The target is cytokinin riboside 5'-monophosphate phosphoribohydrolase from Veillonellaceae.

Target sequence: MTQPKTITVYCGSRPGKRKEYAQFAAEFGSRLGREGYAMLFGGGRLGLMGVTADAALAAGATVTGIIPEVFVDKEQAHTGVSHLEVVKDMNVRKKKLIQLGDAFVILPGGFGTLEEFADTADWIHIYQQSNRPVIVANICGLYDPLKTLIRTYMEEGFMDRDEWSNLHFCTTSDQIFSILRESLTDGDVK

Starting nanobody, numbered sequentially along the chain: QVQLQESGGGLVQAGGSLRLSCAASGTTSDIWGAGWYRQAPGKEREFVATIYLEVIILYADSVKGRFTISRDNAKNTVYLQMNSLKPEDTAVYYCAVTFYDDVDRAYWGQGTQVTVSS

Predicted structure:
């Protein structure tokens, strides 16, 4: 009856300087598999992308990568994932990552991860798809400035809080998976 | 120039053991992450085991309980202890390593053949 819900994960292709980033990525990936979710991501093997994908695979999750042709050399693509879809360019990759995810989790990362967060959050808002949660894993305070910026947007009238109820900032995996379970209930009728 | 020297492969009877080594030279940086992958003839390369930060250790289901990945920081070397080997483990085994001073690049060994006879 139920297909596993697909979680699109955005994270850094670099490990970052704090070991807590990789430790959380492994914890999150492992729990994603244990709780029966499928994982969708950008298909790279470096940094936190590799850690998260490996942890999800080790926990029995189906892991799908979407990677542009230009990055499918032996040094970037994660050929150990369950499915690797090669697409022609970054625009096709970004669209598929948004369209195929039931929910979105942003792990630690850099500017590319920030771009993915912004693109996804804006897409869901523009197309009024607030039933698809967008969850920022604010590990070690990395995303405190982003949280503050968004609060400022609301205070200055550029965002209405009521229109962004699907946007969450979390600091633990318990918080993240509580939101996923509540938002993505199996058998729930809409 | 970073180079990875893989060793320890060979022919072994089913139920036997092998220990693969992947020694890094040409760098003074510590290993951030490392892993072993394998490719059987006519098949795609598959994940076997990875180790990140010495404490994040992950295995494919097919090797859990039989294989152990480890590393020796002083020698910049990664190991794969393979016990209770099966004919299905026959493949070319590749190591991959990422270093703290070059996190944008994974280095790959040339592969070492493991053949498990029945």
């Amino acid at each position: 009856m139920t297909q596993p819900k697909t979680i699109t994960v955005y994270c850094g292709s670099r490990p970052g300087k704090r070991k807590e980033y990789a430790q959380f990525a492994a914890e999150f990936g492992s729990r994603l598999g244990r709780e029966g979710y499928a994982m969708l991501f950008g298909g790279g093997r470096l940094g936190l992308m590799g850690v998260t994908a490996d942890a999800a695979l080790a926990a029995g999750a189906t892991v799908t990568g979407i990677i542009p042709e230009v990055f499918v050399d032996k040094e970037q693509a994660h050929t150990g994932v369950s499915h690797l879809e090669v697409v022609k360019d970054m625009n096709v990759r970004k669209k598929k990552l948004i369209q195929l995810g039931d929910a979105f989790v942003i792990l630690p990362g850099g500017f590319g991860t920030l771009e993915e967060f912004a693109d996804t959050a804006d897409w869901i808002h523009i197309y009024q798809q607030s039933n698809r949660p967008v969850i920022v894993a604010n590990i070690c305070g990395l995303y405190d400035p982003l949280k503050t910026l968004i609060r400022t947007y609301m205070e200055e009238g550029f965002m209405d809080r009521d229109e962004w109820s699907n946007l969450h900032f979390c600091t633990t995996s318990d918080q993240i998976f509580s939101i996923l379970r509540e938002s993505l209930t199996d058998g729930d009728v809409k | 120039q970073v180079q990875l020297q893989e060793s320890g492969g060979g022919l072994v009877q089913a139920g036997g053991s092998l220990r693969l080594s992947c020694a890094a030279s040409g760098t003074t940086s510590d290993i951030w992450g490392a892993g072993w992958y394998r490719q059987a003839p006519g098949k795609e390369r598959e994940f076997v085991a990875t180790i990140y930060l010495e404490v994040i250790i992950l295995y494919a289901d097919s090797v859990k309980g039989r294989f152990t990945i480890s590393r020796d920081n002083a020698k910049n070397t990664v190991y794969l202890q393979m016990n209770s080997l099966k004919p299905e483990d026959t493949a070319v085994y590749y190591c991959a390593v990422t270093f703290y001073d070059d996190v944008d690049r994974a280095y790959w060994g040339q592969g070492t053949q493991v053949t498990v006879s029945s």

All structures and binding outcomes here are computed predictions, not measurements.

Would A106H, in the nanobody's CDR3, be a gain or a loss for binding?

Result: A predicted loss. Alanine only grazes target R45, L46 and E75, while histidine rests against R45. That closer contact brings no benefit, perhaps because the ring crowds this loop region of the target.

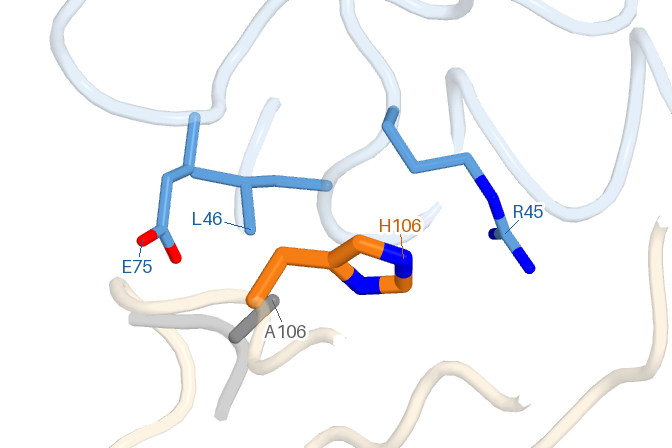
A106H near target R45, L46 and E75, with the old side chain gray, the new one orange and target residues blue. Throughout, dashed lines are the polar contacts of just the one model drawn; a bond that most other predictions lack is treated as absent in the text.

With L58G in CDR2, would the binder hold on more firmly?

Result: No, far less firmly, the prediction says. Leucine lies against D54, A55 and A58 on a target helix. Glycine leaves no side chain to cover that surface, and the variant cannot be placed reliably on the target.

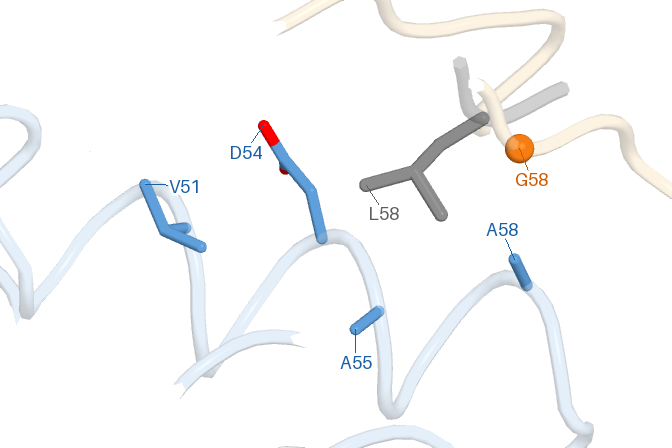
L58G beside target V51, D54, A55 and A58.

Does Y52F, in CDR2, increase binding, decrease it or leave it unchanged?

Result: Predicted binding decreases. Both rings sit against target V51, but only tyrosine can hydrogen-bond to target D54. Since the two differ by just a hydroxyl, that bond is the likely reason.

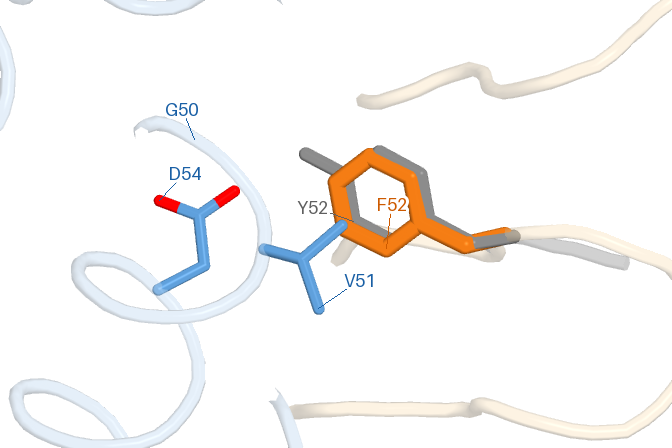
Y52F beside target G50, V51 and D54.

Should we worry that I56N, in CDR2, might wreck binding?

Result: Yes, binding is predicted to worsen sharply. Isoleucine covers target A22, Q23 and A26, and with asparagine no dependable binding pose emerges. A polar amide is probably a poor partner for the alanines' methyl groups.

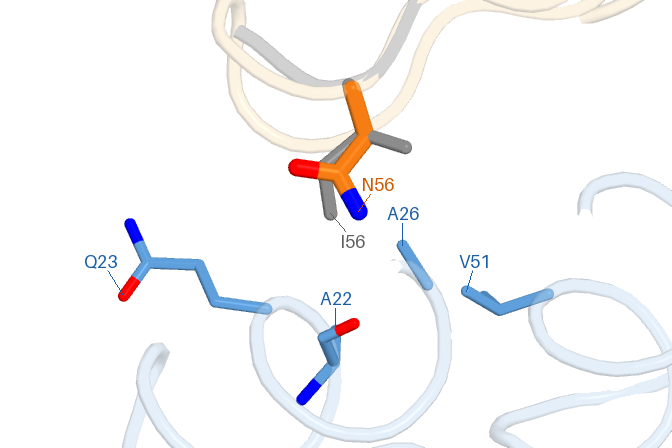
I56N, overlaid on the earlier design's pose, near target A22, Q23 and A26.

Would T98Q, in CDR3, compromise the binder's hold?

Result: Unlikely; the modelled hold tightens. Threonine merely brushes target L46, whereas glutamine hydrogen-bonds to the backbone of target G47. Its extra length seems to bring a polar group within reach of the loop. This design becomes the current lead.

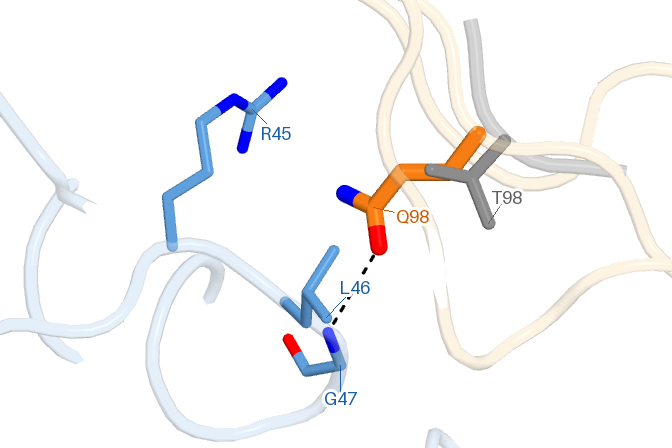
T98Q beside target R45, L46 and G47.

Is L58Y, in CDR2, a gain or a loss against the current lead?

Result: A large predicted loss. Tyrosine touches the same target residues as leucine: D54, A55 and A58. But the binder's framework pays, as its F47 loses target D54 and L57, and its R45 loses target T79. The bigger ring may push the binder out of position.

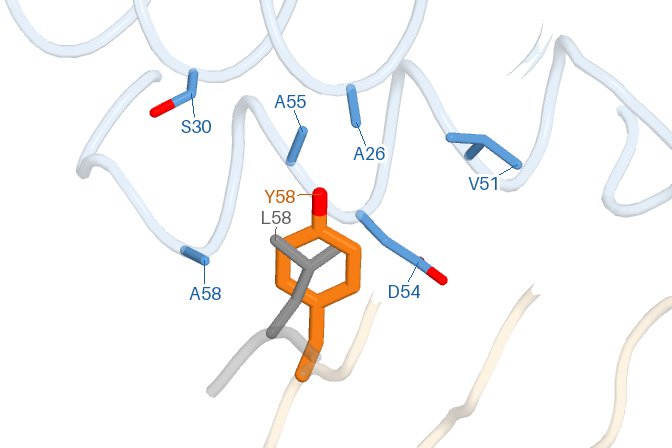
L58Y beside target D54, A55 and A58.

Would the binder grip more firmly with W32L in CDR1?

Result: No, the expected grip is much weaker. Tryptophan spans target P15, G47 and V51, and with leucine the prediction finds no trustworthy pose. Leucine is hydrophobic too, so the breadth of the flat ring probably matters.

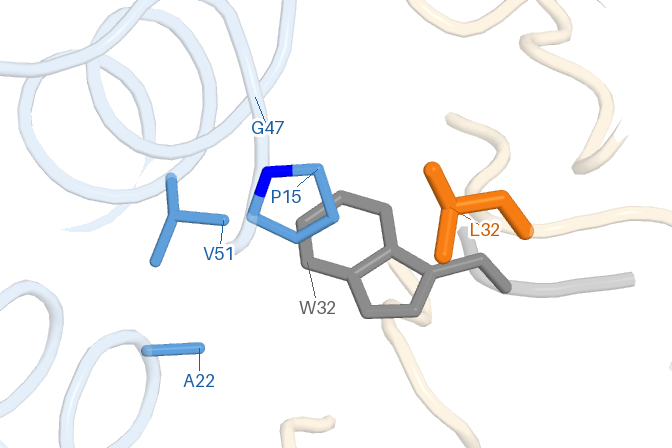
W32L among target P15, A22, G47 and V51.

Is binding increased, decreased or unchanged by V55D in CDR2?

Result: Increased, by prediction. Valine hardly reaches target Q23, but aspartate forms a hydrogen bond with it. A carboxylate can accept a hydrogen from glutamine's amide, which likely explains the gain. V55D joins T98Q in the current lead.

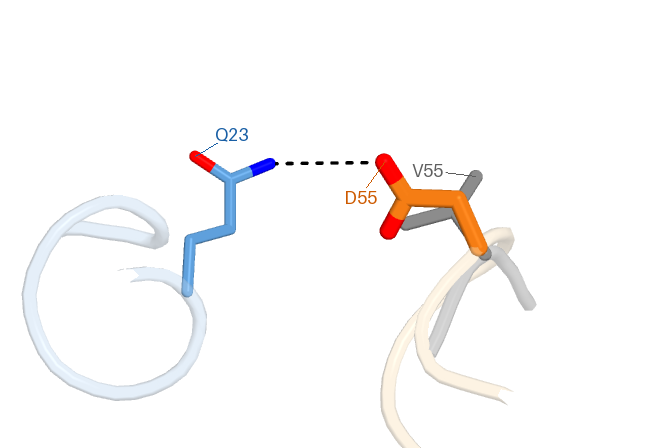
V55D beside target Q23.

Is there reason to fear that Y100V, in CDR3, ruins binding?

Result: No, predicted binding stays about the same. Neither side chain makes lasting contact with the target, which may be why the substitution matters so little. Binder W32 picks up target A22 without evident benefit, and the current lead keeps Y100.

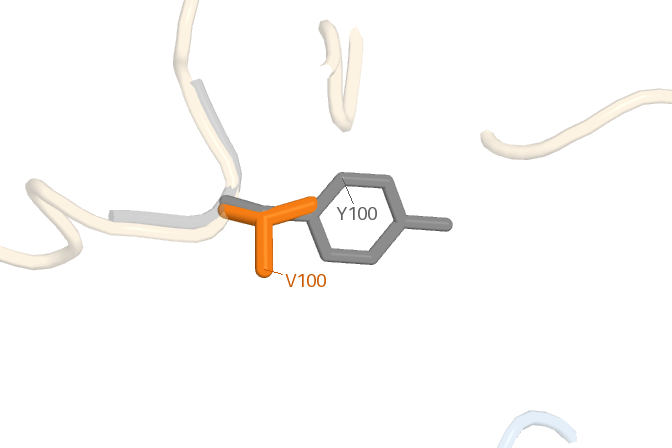
Y100V, with no target residue close enough to be drawn.

Is D104W, in CDR3, likely to compromise the hold?

Result: Yes, the computed hold weakens. Aspartate forms a salt bridge with target R14. Tryptophan can lie against that arginine but cannot pair with its positive charge, apparently a poor trade.

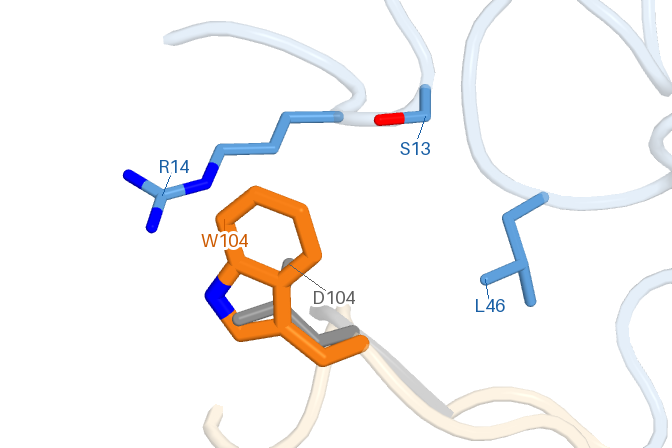
D104W near target S13, R14 and L46.

Would R105I, in CDR3, count as a gain or a loss?

Result: A loss in predicted binding. Arginine skims target L46, and isoleucine skims L46 and Q76. Such faint contacts do not explain the drop.

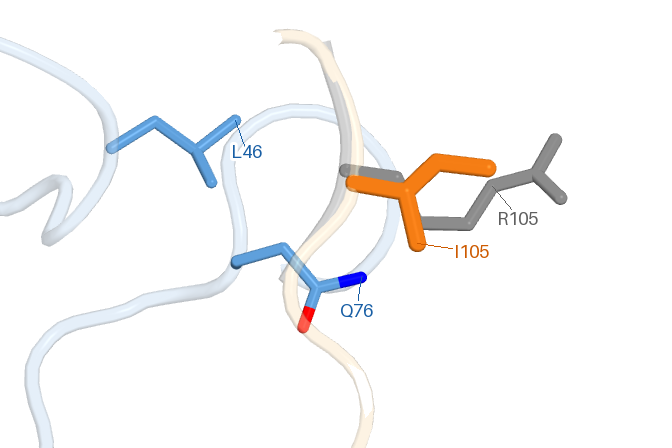
R105I near target L46 and Q76.

If CDR3 carried A106G, would the binder hold the target more firmly?

Result: Yes, more firmly in the model. In the current lead, alanine only brushes target L46, while glycine comes lightly alongside R45, L46 and E75. These contacts are too slight to settle the reason, though the result under histidine also suggests that space is tight. Glycine's flexibility might help as well. The current lead now carries T98Q, V55D and A106G.

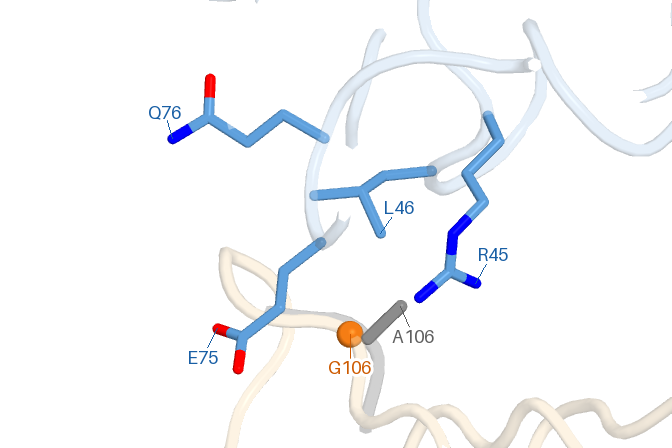
A106G near target R45, L46 and E75.

Does L53W, in CDR2, raise binding, lower it or make no difference?

Result: It lowers predicted binding. Both side chains lean on target K19, but the neighbors rearrange. Binder D55 gives up its hydrogen bond to target Q23 for a salt bridge with K19, binder I56 loses target A26, and binder L58 loses target A58. The bulky ring seems to unseat CDR2, costing more than the salt bridge returns.

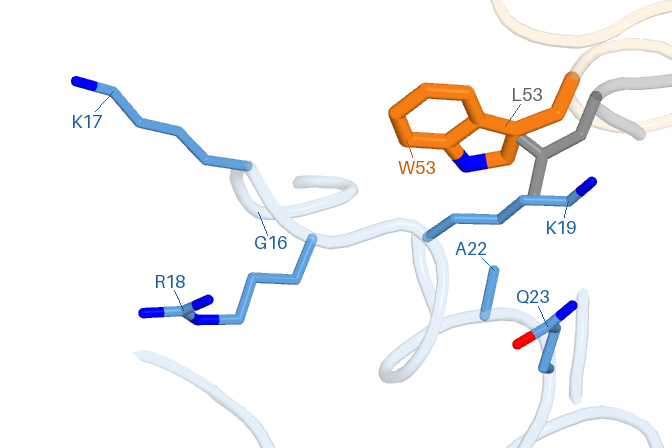
L53W near target K19, A22 and Q23.

Should we be concerned that G106F, in CDR3, might wreck binding?

Result: Yes, a steep decline is predicted. Where glycine only grazed the target, phenylalanine presses on its R45 and L46 and makes a backbone hydrogen bond to its Q76. Binder Y37 and Y52 also gain hydrogen bonds to target R45. However, binder Q98 no longer rests on target L46, nor binder W108 on target R45. As with histidine, a ring here adds contact yet fares worse, suggesting that bulk displaces a better arrangement.

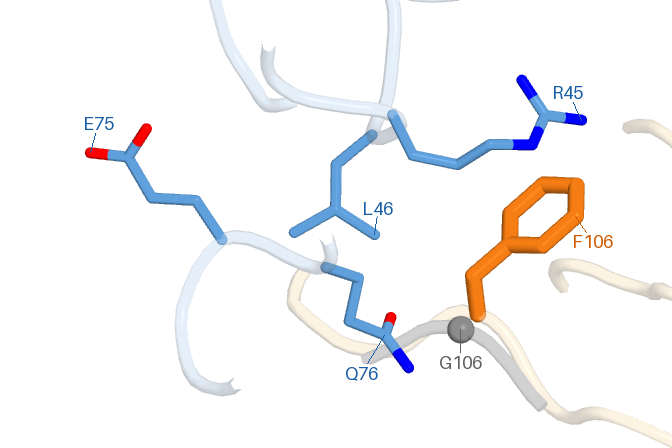
G106F beside target R45, L46, E75 and Q76.

Would L58Q, in CDR2, loosen the hold on the target?

Result: Yes, the modelled hold loosens greatly. Glutamine keeps leucine's contacts with target A55 and A58 but drops D54, and binder D55 loses its hydrogen bond to target Q23. With glycine and tyrosine also faring badly, this position appears to need both leucine's size and its nonpolar character.

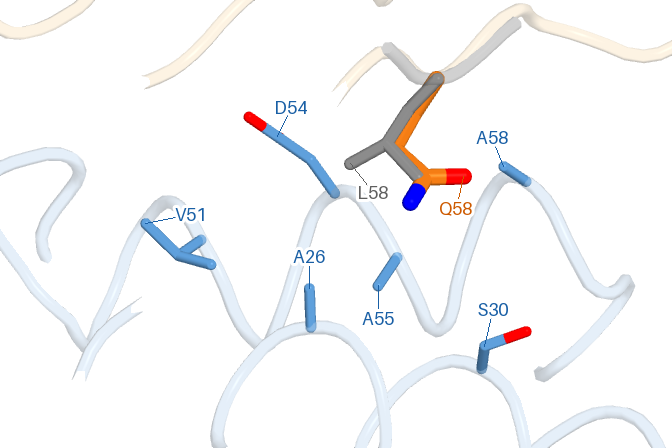
L58Q beside target D54, A55 and A58.

Is T50N, in CDR2, a gain or a loss?

Result: The prediction is a loss. Threonine both hydrogen-bonds to target D54 and fits closely against it, while asparagine keeps only the bond. Binder F47 also loses target A58, and a new backbone hydrogen bond between binder R45 and target T79 does not compensate. Threonine's compact, branched shape probably contributes to the fit.

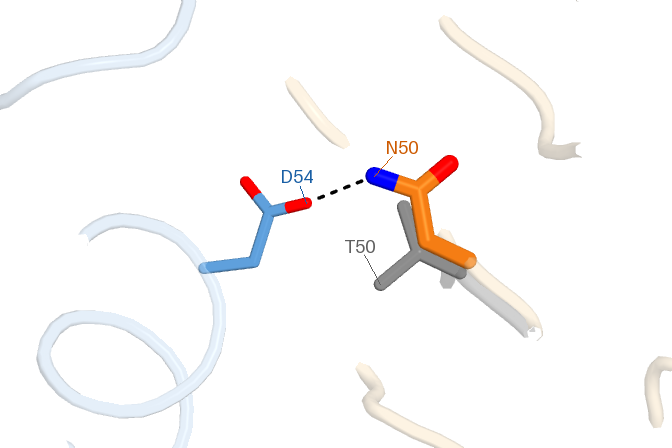
T50N beside target D54.

The best design overall combines V55D, T98Q and A106G. It is predicted to bind far better than the starting nanobody, with a confidently modelled interface.

Final sequence: QVQLQESGGGLVQAGGSLRLSCAASGTTSDIWGAGWYRQAPGKEREFVATIYLEDIILYADSVKGRFTISRDNAKNTVYLQMNSLKPEDTAVYYCAVQFYDDVDRGYWGQGTQVTVSS

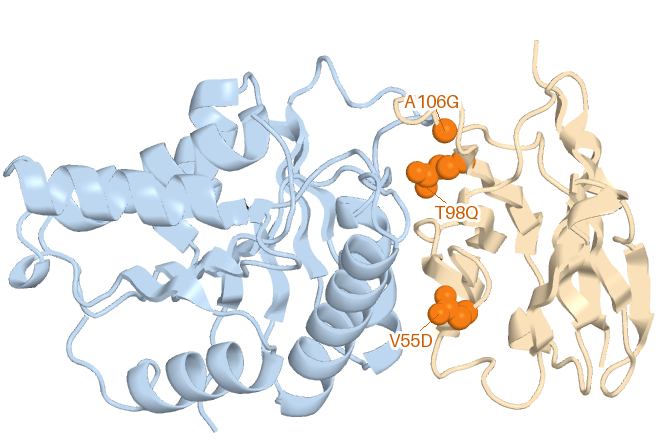
The whole final complex, with the target pale blue, the binder pale orange and side chains that differ from the start as orange spheres.

For this target, the predictions favor well-fitted hydrophobic side chains across its helices and the adjoining loops. On the binder, that means a broad ring at W32 over target P15, G47 and V51, a branched nonpolar I56 over target A22, Q23 and A26, and L58 over target D54, A55 and A58. Leucine also suits binder position 53, against target K19, better than tryptophan does.

Around that core, they favor polar groups with specific partners. Binder T50 and Y52 offer hydroxyls to target D54, binder D55 bonds to target Q23, binder Q98 reaches the backbone of target G47, and binder D104 pairs with target R14. Binder position 106 does best as glycine, R105 is worth keeping for reasons that remain unclear, and position 100 tolerates valine.

The predictions count against shrinking the hydrophobic anchors or making them polar, removing the hydroxyl at binder 52 or the charge at 104, and putting rings at 53, 58 or 106. A new contact is no sure gain here, especially when it comes at the expense of neighboring ones.